Engineer: The target is a DUF1749 domain-containing protein from Hymenobacter: MEQNLQANKTKQVYVVPRWGGSPSDDWYPWLKQQLESSADANYQVHLLNMPAWDLPVIERANEHLAKVLPPEKLNGNVYLVGHSVGCLAILHYLAQAAAQYSKNPPLIGGVLCVAGWFSVDSPWQDILNWIHAPIDYEAARQLIPKNKLTVLLSDDDPYTSEFQENERLWVERLHSNVSILAGRQHFSSQLDSDVLDAIRDLAGTLTEPADSAQV

The starting design is a 92-residue minibinder: MRERIEWSASLREEDGRRSLRVIARNRDGSNAGEMVRSEDDIEDHPSPADALRALFSRALAHIRSSGRSPLASALKGDPDSRRVMREVLEEE

The predicted pose of the binder on its target:
Amino acid sequence: MEQNLQANKTKQVYVVPRWGGSPSDDWYPWLKQQLESSADANYQVHLLNMPAWDLPVIERANEHLAKVLPPEKLNGNVYLVGHSVGCLAILHYLAQAAAQYSKNPPLIGGVLCVAGWFSVDSPWQDILNWIHAPIDYEAARQLIPKNKLTVLLSDDDPYTSEFQENERLWVERLHSNVSILAGRQHFSSQLDSDVLDAIRDLAGTLTEPADSAQV
Amino acid sequence: MRERIEWSASLREEDGRRSLRVIARNRDGSNAGEMVRSEDDIEDHPSPADALRALFSRALAHIRSSGRSPLASALKGDPDSRRVMREVLEEE
């Protein structure tokens, strides 16, 4: 009868921060406030406090993500938002979660990768582990609905100057929809309307921005 | 006077998979925004022209939300792509 009853269920948004980030950094608390105050949809935003995130370790991140979001709880109301290294943490988690299913893995609602990369300029020793670690992209894609992976890149990110090659890899490996925005550096502002719009679009709650030019 | 934007659109195909790109450039050649859609998005539309219409409309909205006018100094791409972009600009 009601075809959209599942669309009215609470949307669970998990935010995996950038290297060294915490729930209070950047746009994270602002995004939570904006989504959770929505009139048209119910959101619950989980700003993850990743263990020892000043020195991220792949296996430790995977273990934490599996603890806060066990693979058996994945469903169409789950949205994952990564920032910088958090994007890779999500891909590793999804690939590992997919491997736990023999057939017909569940689909999540979508993935937003903000300032996602596969390599960085002048990488330091600990980041090399993230750059060189293999990811089973096909496995990770099995959990993501078609058209539900969005990537936001900047043309002036101080860590990833080769943004066009980065875009190419996101499209090739993850079949992503990519936007390269001007002047956003590493997406470290206290608010970011493009991040908000992107997650709303993934969740099917984006409305045309009216009066956005008003001050 | 606000500087106009050079808009370009392209549809590429590599190994049987298409990608659709819209680029906004400033007059000095610097990037003002770029959006890419994969084969999955293109297939969700009745035609590549409809996929471009949707993508270009999103790119225009992004430019407006940044406080900038999307007025075009040039439209680049194949004739069908330029026509679609022109039609969208005239509707806006």

Where do they meet?

Analyst: The binder's third strand pairs with a target strand through backbone hydrogen bonds to V178 and I180. Its first helix sits by the target's K146 and N147, and its second reaches D194 and D201. All structures and binding effects here are computed, not measured.

Engineer: With the start as the template, what does D to E at position 40 do?

Analyst: D40, in the binder's first helix, rests against the target's K146. The variant scores below the template and has no reliable pose. The charge is unchanged, so side-chain length may matter.

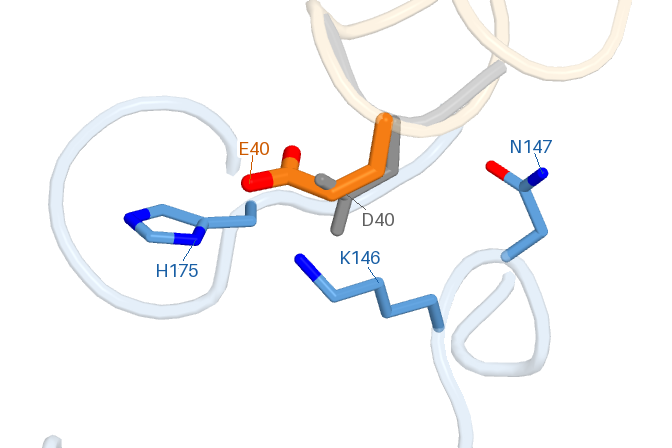
D to E at position 40, overlaid on the template's pose, with the old side chain gray, the new one orange and target K146, N147 and H175 blue. The close-ups each come from a single predicted structure, whose polar contacts are dashed; the discussion ignores those that don't recur across predictions.

Engineer: And S to L at position 38?

Analyst: This loop serine touches the target's H175 and hydrogen-bonds to that residue's backbone, while its own backbone bonds to N177. Leucine is predicted to diminish binding. Its placement is uncertain, but it adds bulk and removes the hydroxyl, and either could hurt.

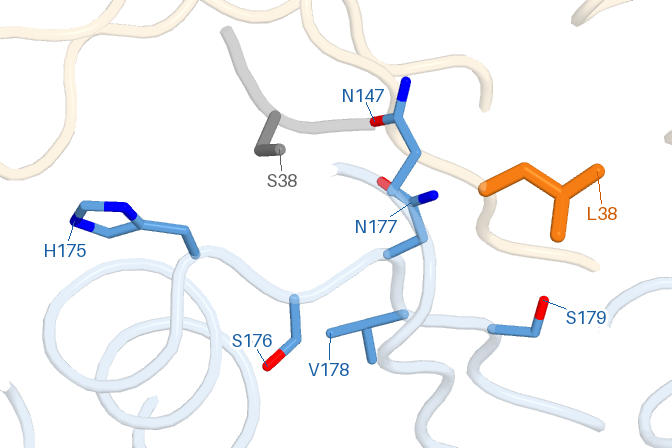
S to L at position 38, overlaid on the template's pose near target H175 and N177.

Engineer: What about D to H at position 40?

Analyst: This replaces the aspartate beside target K146, and predicted binding is weaker. No dependable pose emerges, though losing a negative charge near lysine is a plausible cost.

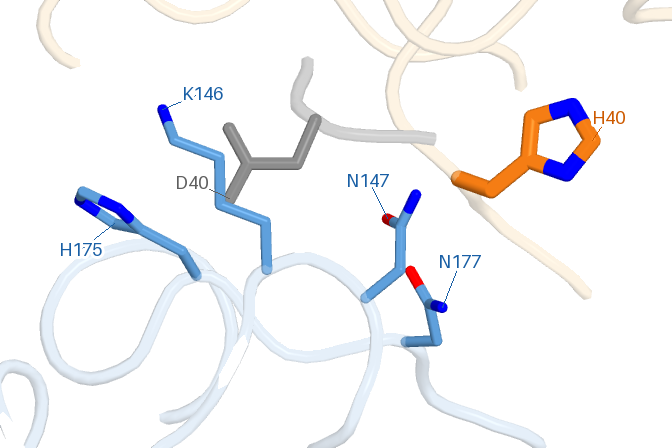
D to H at position 40, overlaid on the template's pose near target K146 and N147.

Engineer: How does V to S at position 36 fare?

Analyst: V36, on the pairing strand, contacts target E167 and shares a backbone hydrogen bond with V178. Serine scores below it, with the docking unresolved. Valine's branched side chain favors strands and probably steadies the pairing.

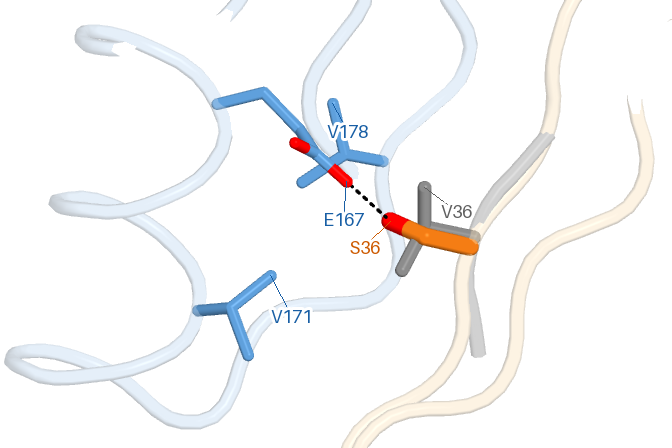
V to S at position 36, with target E167, V171 and V178.

Engineer: And H to L at position 62?

Analyst: From the second helix, H62 touches target L181 and hydrogen-bonds to D194. The mutation is predicted to diminish binding. Its contacts are uncertain, but leucine likely leaves that aspartate without a polar partner.

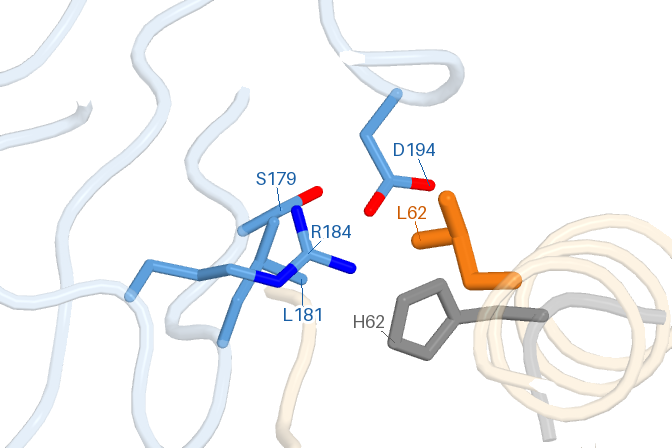
H to L at position 62, with target L181, R184 and D194.

Engineer: What of R to M at position 58?

Analyst: R58, on the same helix, forms a salt bridge with target D201. Predicted binding is weaker with methionine, and the pose is unreliable. A long side chain without the charge seems insufficient.

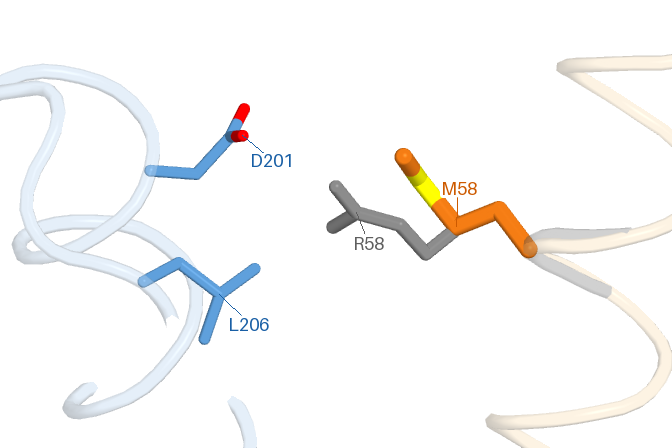
R to M at position 58, overlaid on the template's pose near target D201 and L206.

Engineer: And D to K at position 40?

Analyst: Again the aspartate against target K146 is replaced, and the variant scores below the template, with no settled placement. The lysines might repel, but since glutamate and histidine also fall short, both shortness and negative charge may count.

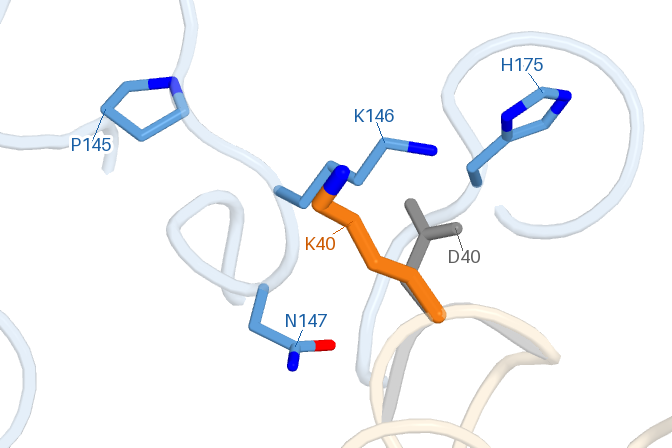
D to K at position 40, overlaid on the template's pose near target P145, K146 and N147.

Engineer: What happens with S to R at position 38?

Analyst: The serine bonded to target H175 and N177 gives way to a much longer residue. Predicted binding is weaker, and the arrangement is unclear. Taken with leucine, this suggests the loop needs a small hydrogen-bonding side chain.

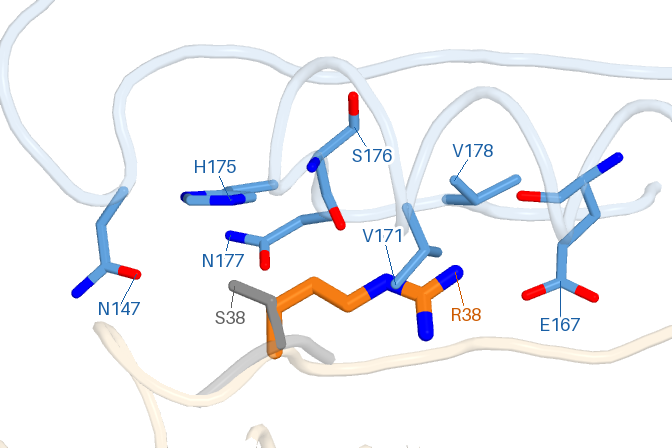
S to R at position 38, overlaid on the template's pose near target E167, H175 and N177.

Engineer: How about N to L at position 31?

Analyst: N31, in a binder loop, hydrogen-bonds to target D155. Leucine is predicted to boost binding, and this variant becomes the template. L31 lies against both D155 and I180, so nonpolar contact with the isoleucine probably outweighs the lost bond.

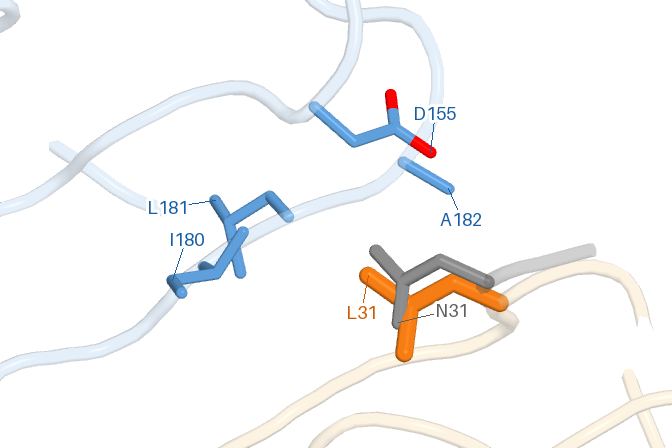
N to L at position 31, with target D155 and I180.

Engineer: On that template, what does E to D at position 34 do?

Analyst: E34, on the pairing strand, touches target I180 and bonds to it backbone to backbone, close to the like-charged E167. Aspartate scores far below the template and cannot be placed reliably. It keeps the charge but is shorter and less suited to strands, which may loosen the pairing.

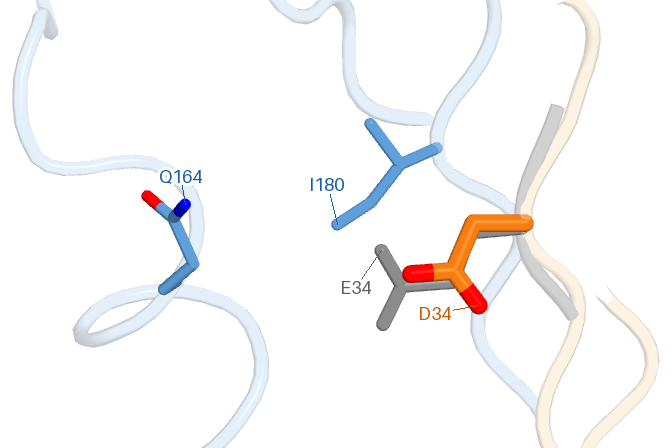
E to D at position 34, with target Q164 and I180.

Engineer: And R to V at position 58?

Analyst: This replaces the arginine that bridges to target D201. Predicted binding is much weaker, with no trustworthy pose. Valine lacks the charge, as methionine does, and probably the reach as well.

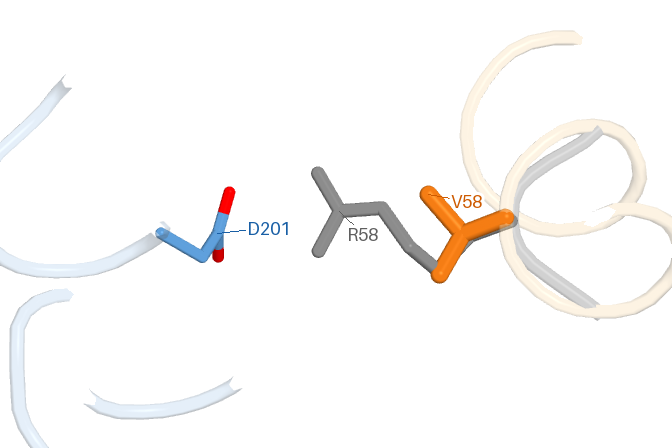
R to V at position 58, overlaid on the template's pose near target D201.

Engineer: What about D to P at position 41?

Analyst: D41, in the first helix, touches target N147 and hydrogen-bonds to it through the binder's backbone. Proline is predicted to diminish binding sharply. The docking is uncertain, but proline has no backbone amide hydrogen and could disturb that bond or the helix.

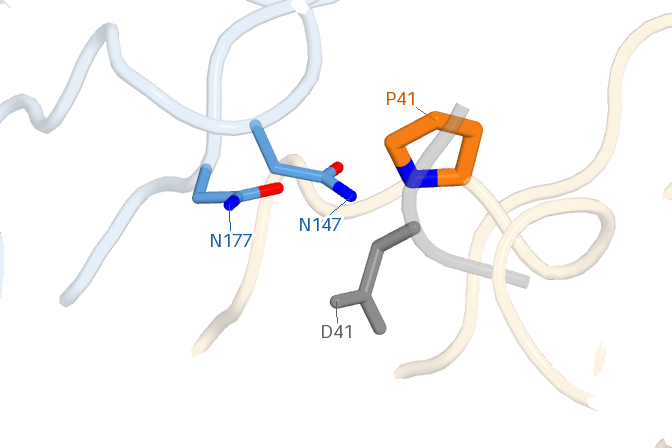
D to P at position 41, overlaid on the template's pose near target N147 and N177.

Engineer: And D to S at position 41?

Analyst: The same aspartate, resting on target N147, becomes smaller and neutral. The variant scores below the template. Serine hydrogen-bonds to N147 but no longer packs against it, which may explain the drop.

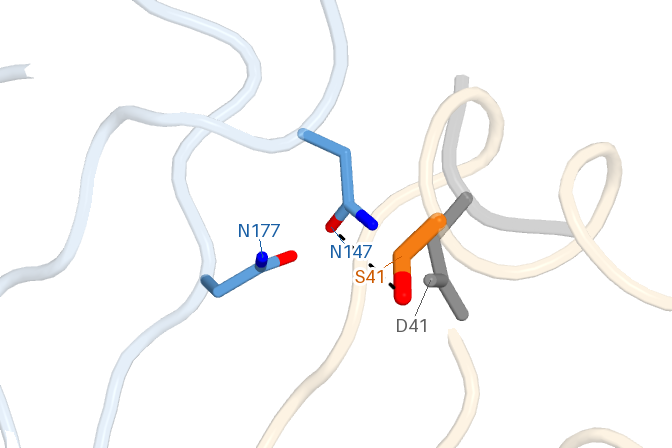
D to S at position 41, with target N147 and N177.

Engineer: How does R to E at position 37 fare?

Analyst: R37, on the pairing strand, lies against target N177. With glutamate, predicted binding is much weaker and the pose is unresolved. The reversed charge or the shorter side chain could be responsible.

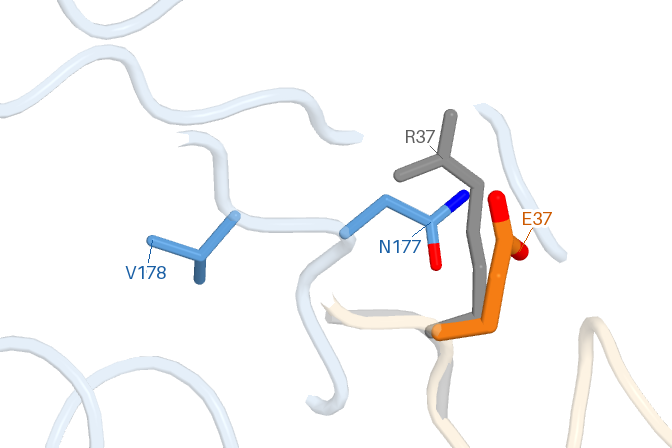
R to E at position 37, overlaid on the template's pose near target N177 and V178.

Engineer: And R to F at position 37?

Analyst: An aromatic ring replaces the arginine beside target N177. It scores far below the template, without a dependable placement. Both substitutions suggest a need for a flexible, positive side chain, though the N177 contact alone doesn't explain such large losses.

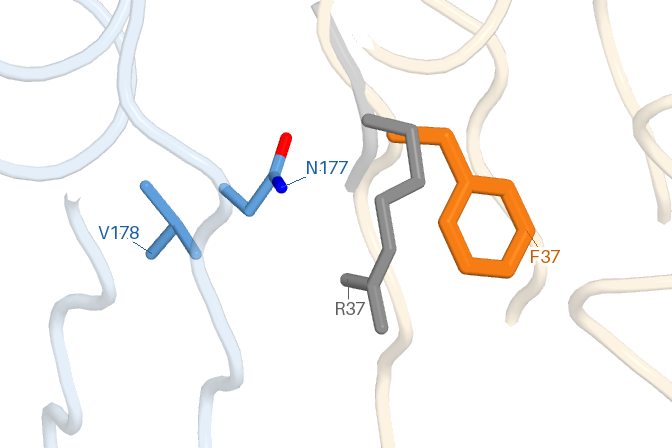
R to F at position 37, overlaid on the template's pose near target N177 and V178.

Engineer: What does D to F at position 41 do?

Analyst: The aspartate has its packing and backbone bond with target N147. Phenylalanine is predicted to boost binding greatly and joins L31 in the template. It keeps both interactions, although the binder's E43 loses a salt bridge to target K146. The ring may cover N147 better than aspartate or serine while sparing the backbone that proline alters, but the contacts don't account for the size of the gain.

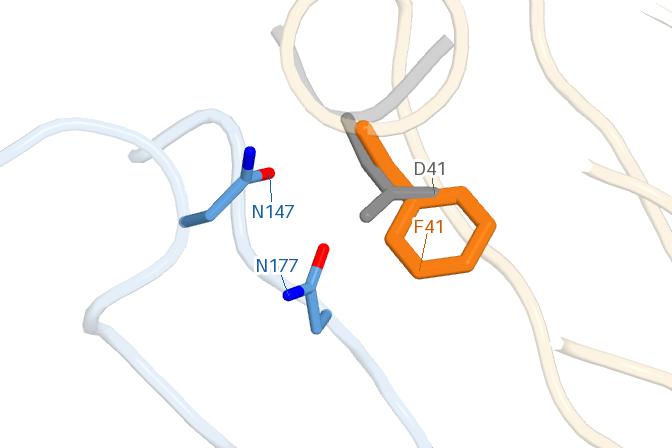
D to F at position 41, with target N147 and N177.

Engineer: And H to R at position 62?

Analyst: The histidine contacts target L181 and hydrogen-bonds to D194. Arginine scores above the template and is carried forward. It forms a salt bridge with D194, which apparently outweighs losing the L181 contact and approaching the target's positive R184. The binder's L31 also regains a contact with D155 that the preceding template's model lacks.

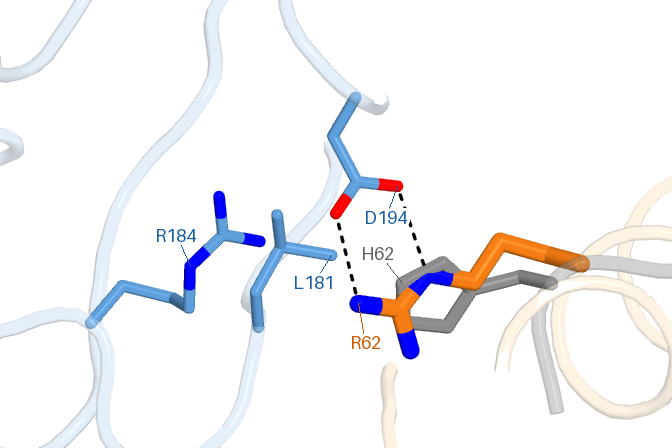
H to R at position 62, with target L181, R184 and D194.

Engineer: What about A to V at position 32?

Analyst: A32, on the pairing strand, only grazes target A182. Predicted binding is essentially unchanged, so the template keeps alanine. V32 gains a backbone hydrogen bond with A182 while L31 loses contact with target I180, and these may cancel.

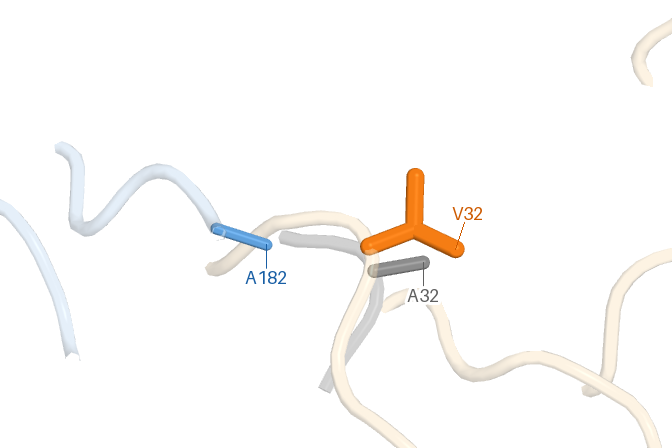
A to V at position 32, with target A182.

Engineer: Which design ranks highest overall?

Analyst: The one carrying L31, F41 and R62, which scores far above the start and has a confidently predicted interface: MRERIEWSASLREEDGRRSLRVIARNRDGSLAGEMVRSEDFIEDHPSPADALRALFSRALARIRSSGRSPLASALKGDPDSRRVMREVLEEE

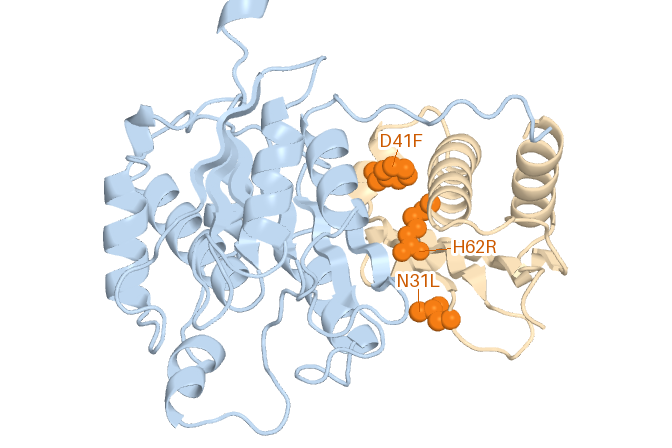
The whole final complex, with the target pale blue, the binder pale orange and side chains that differ from the start as orange spheres.

Engineer: So what does this target want from a binder?

Analyst: The predictions favor a strand paired with target V178 and I180, carrying glutamate at binder position 34, valine at 36 and arginine at 37. Just beyond it, they favor a small hydrogen-bonding serine at 38 for target H175 and a short, acidic aspartate at 40 beside K146. Hydrophobic side chains suit the flanks, with leucine at 31 against target I180 and phenylalanine at 41 against N147. Arginines at 58 and 62 complement the target's acidic D201 and D194. The binder's R17 and R21 also contact target H175 and E167, though no variant tests them.

The largest predicted losses come from shortening E34, putting glutamate or phenylalanine at 37, proline at 41 or valine at 58. The predictions also argue against bulk at 38, longer residues at 40, serine at 36 or 41, and nonpolar side chains facing target D194 and D201.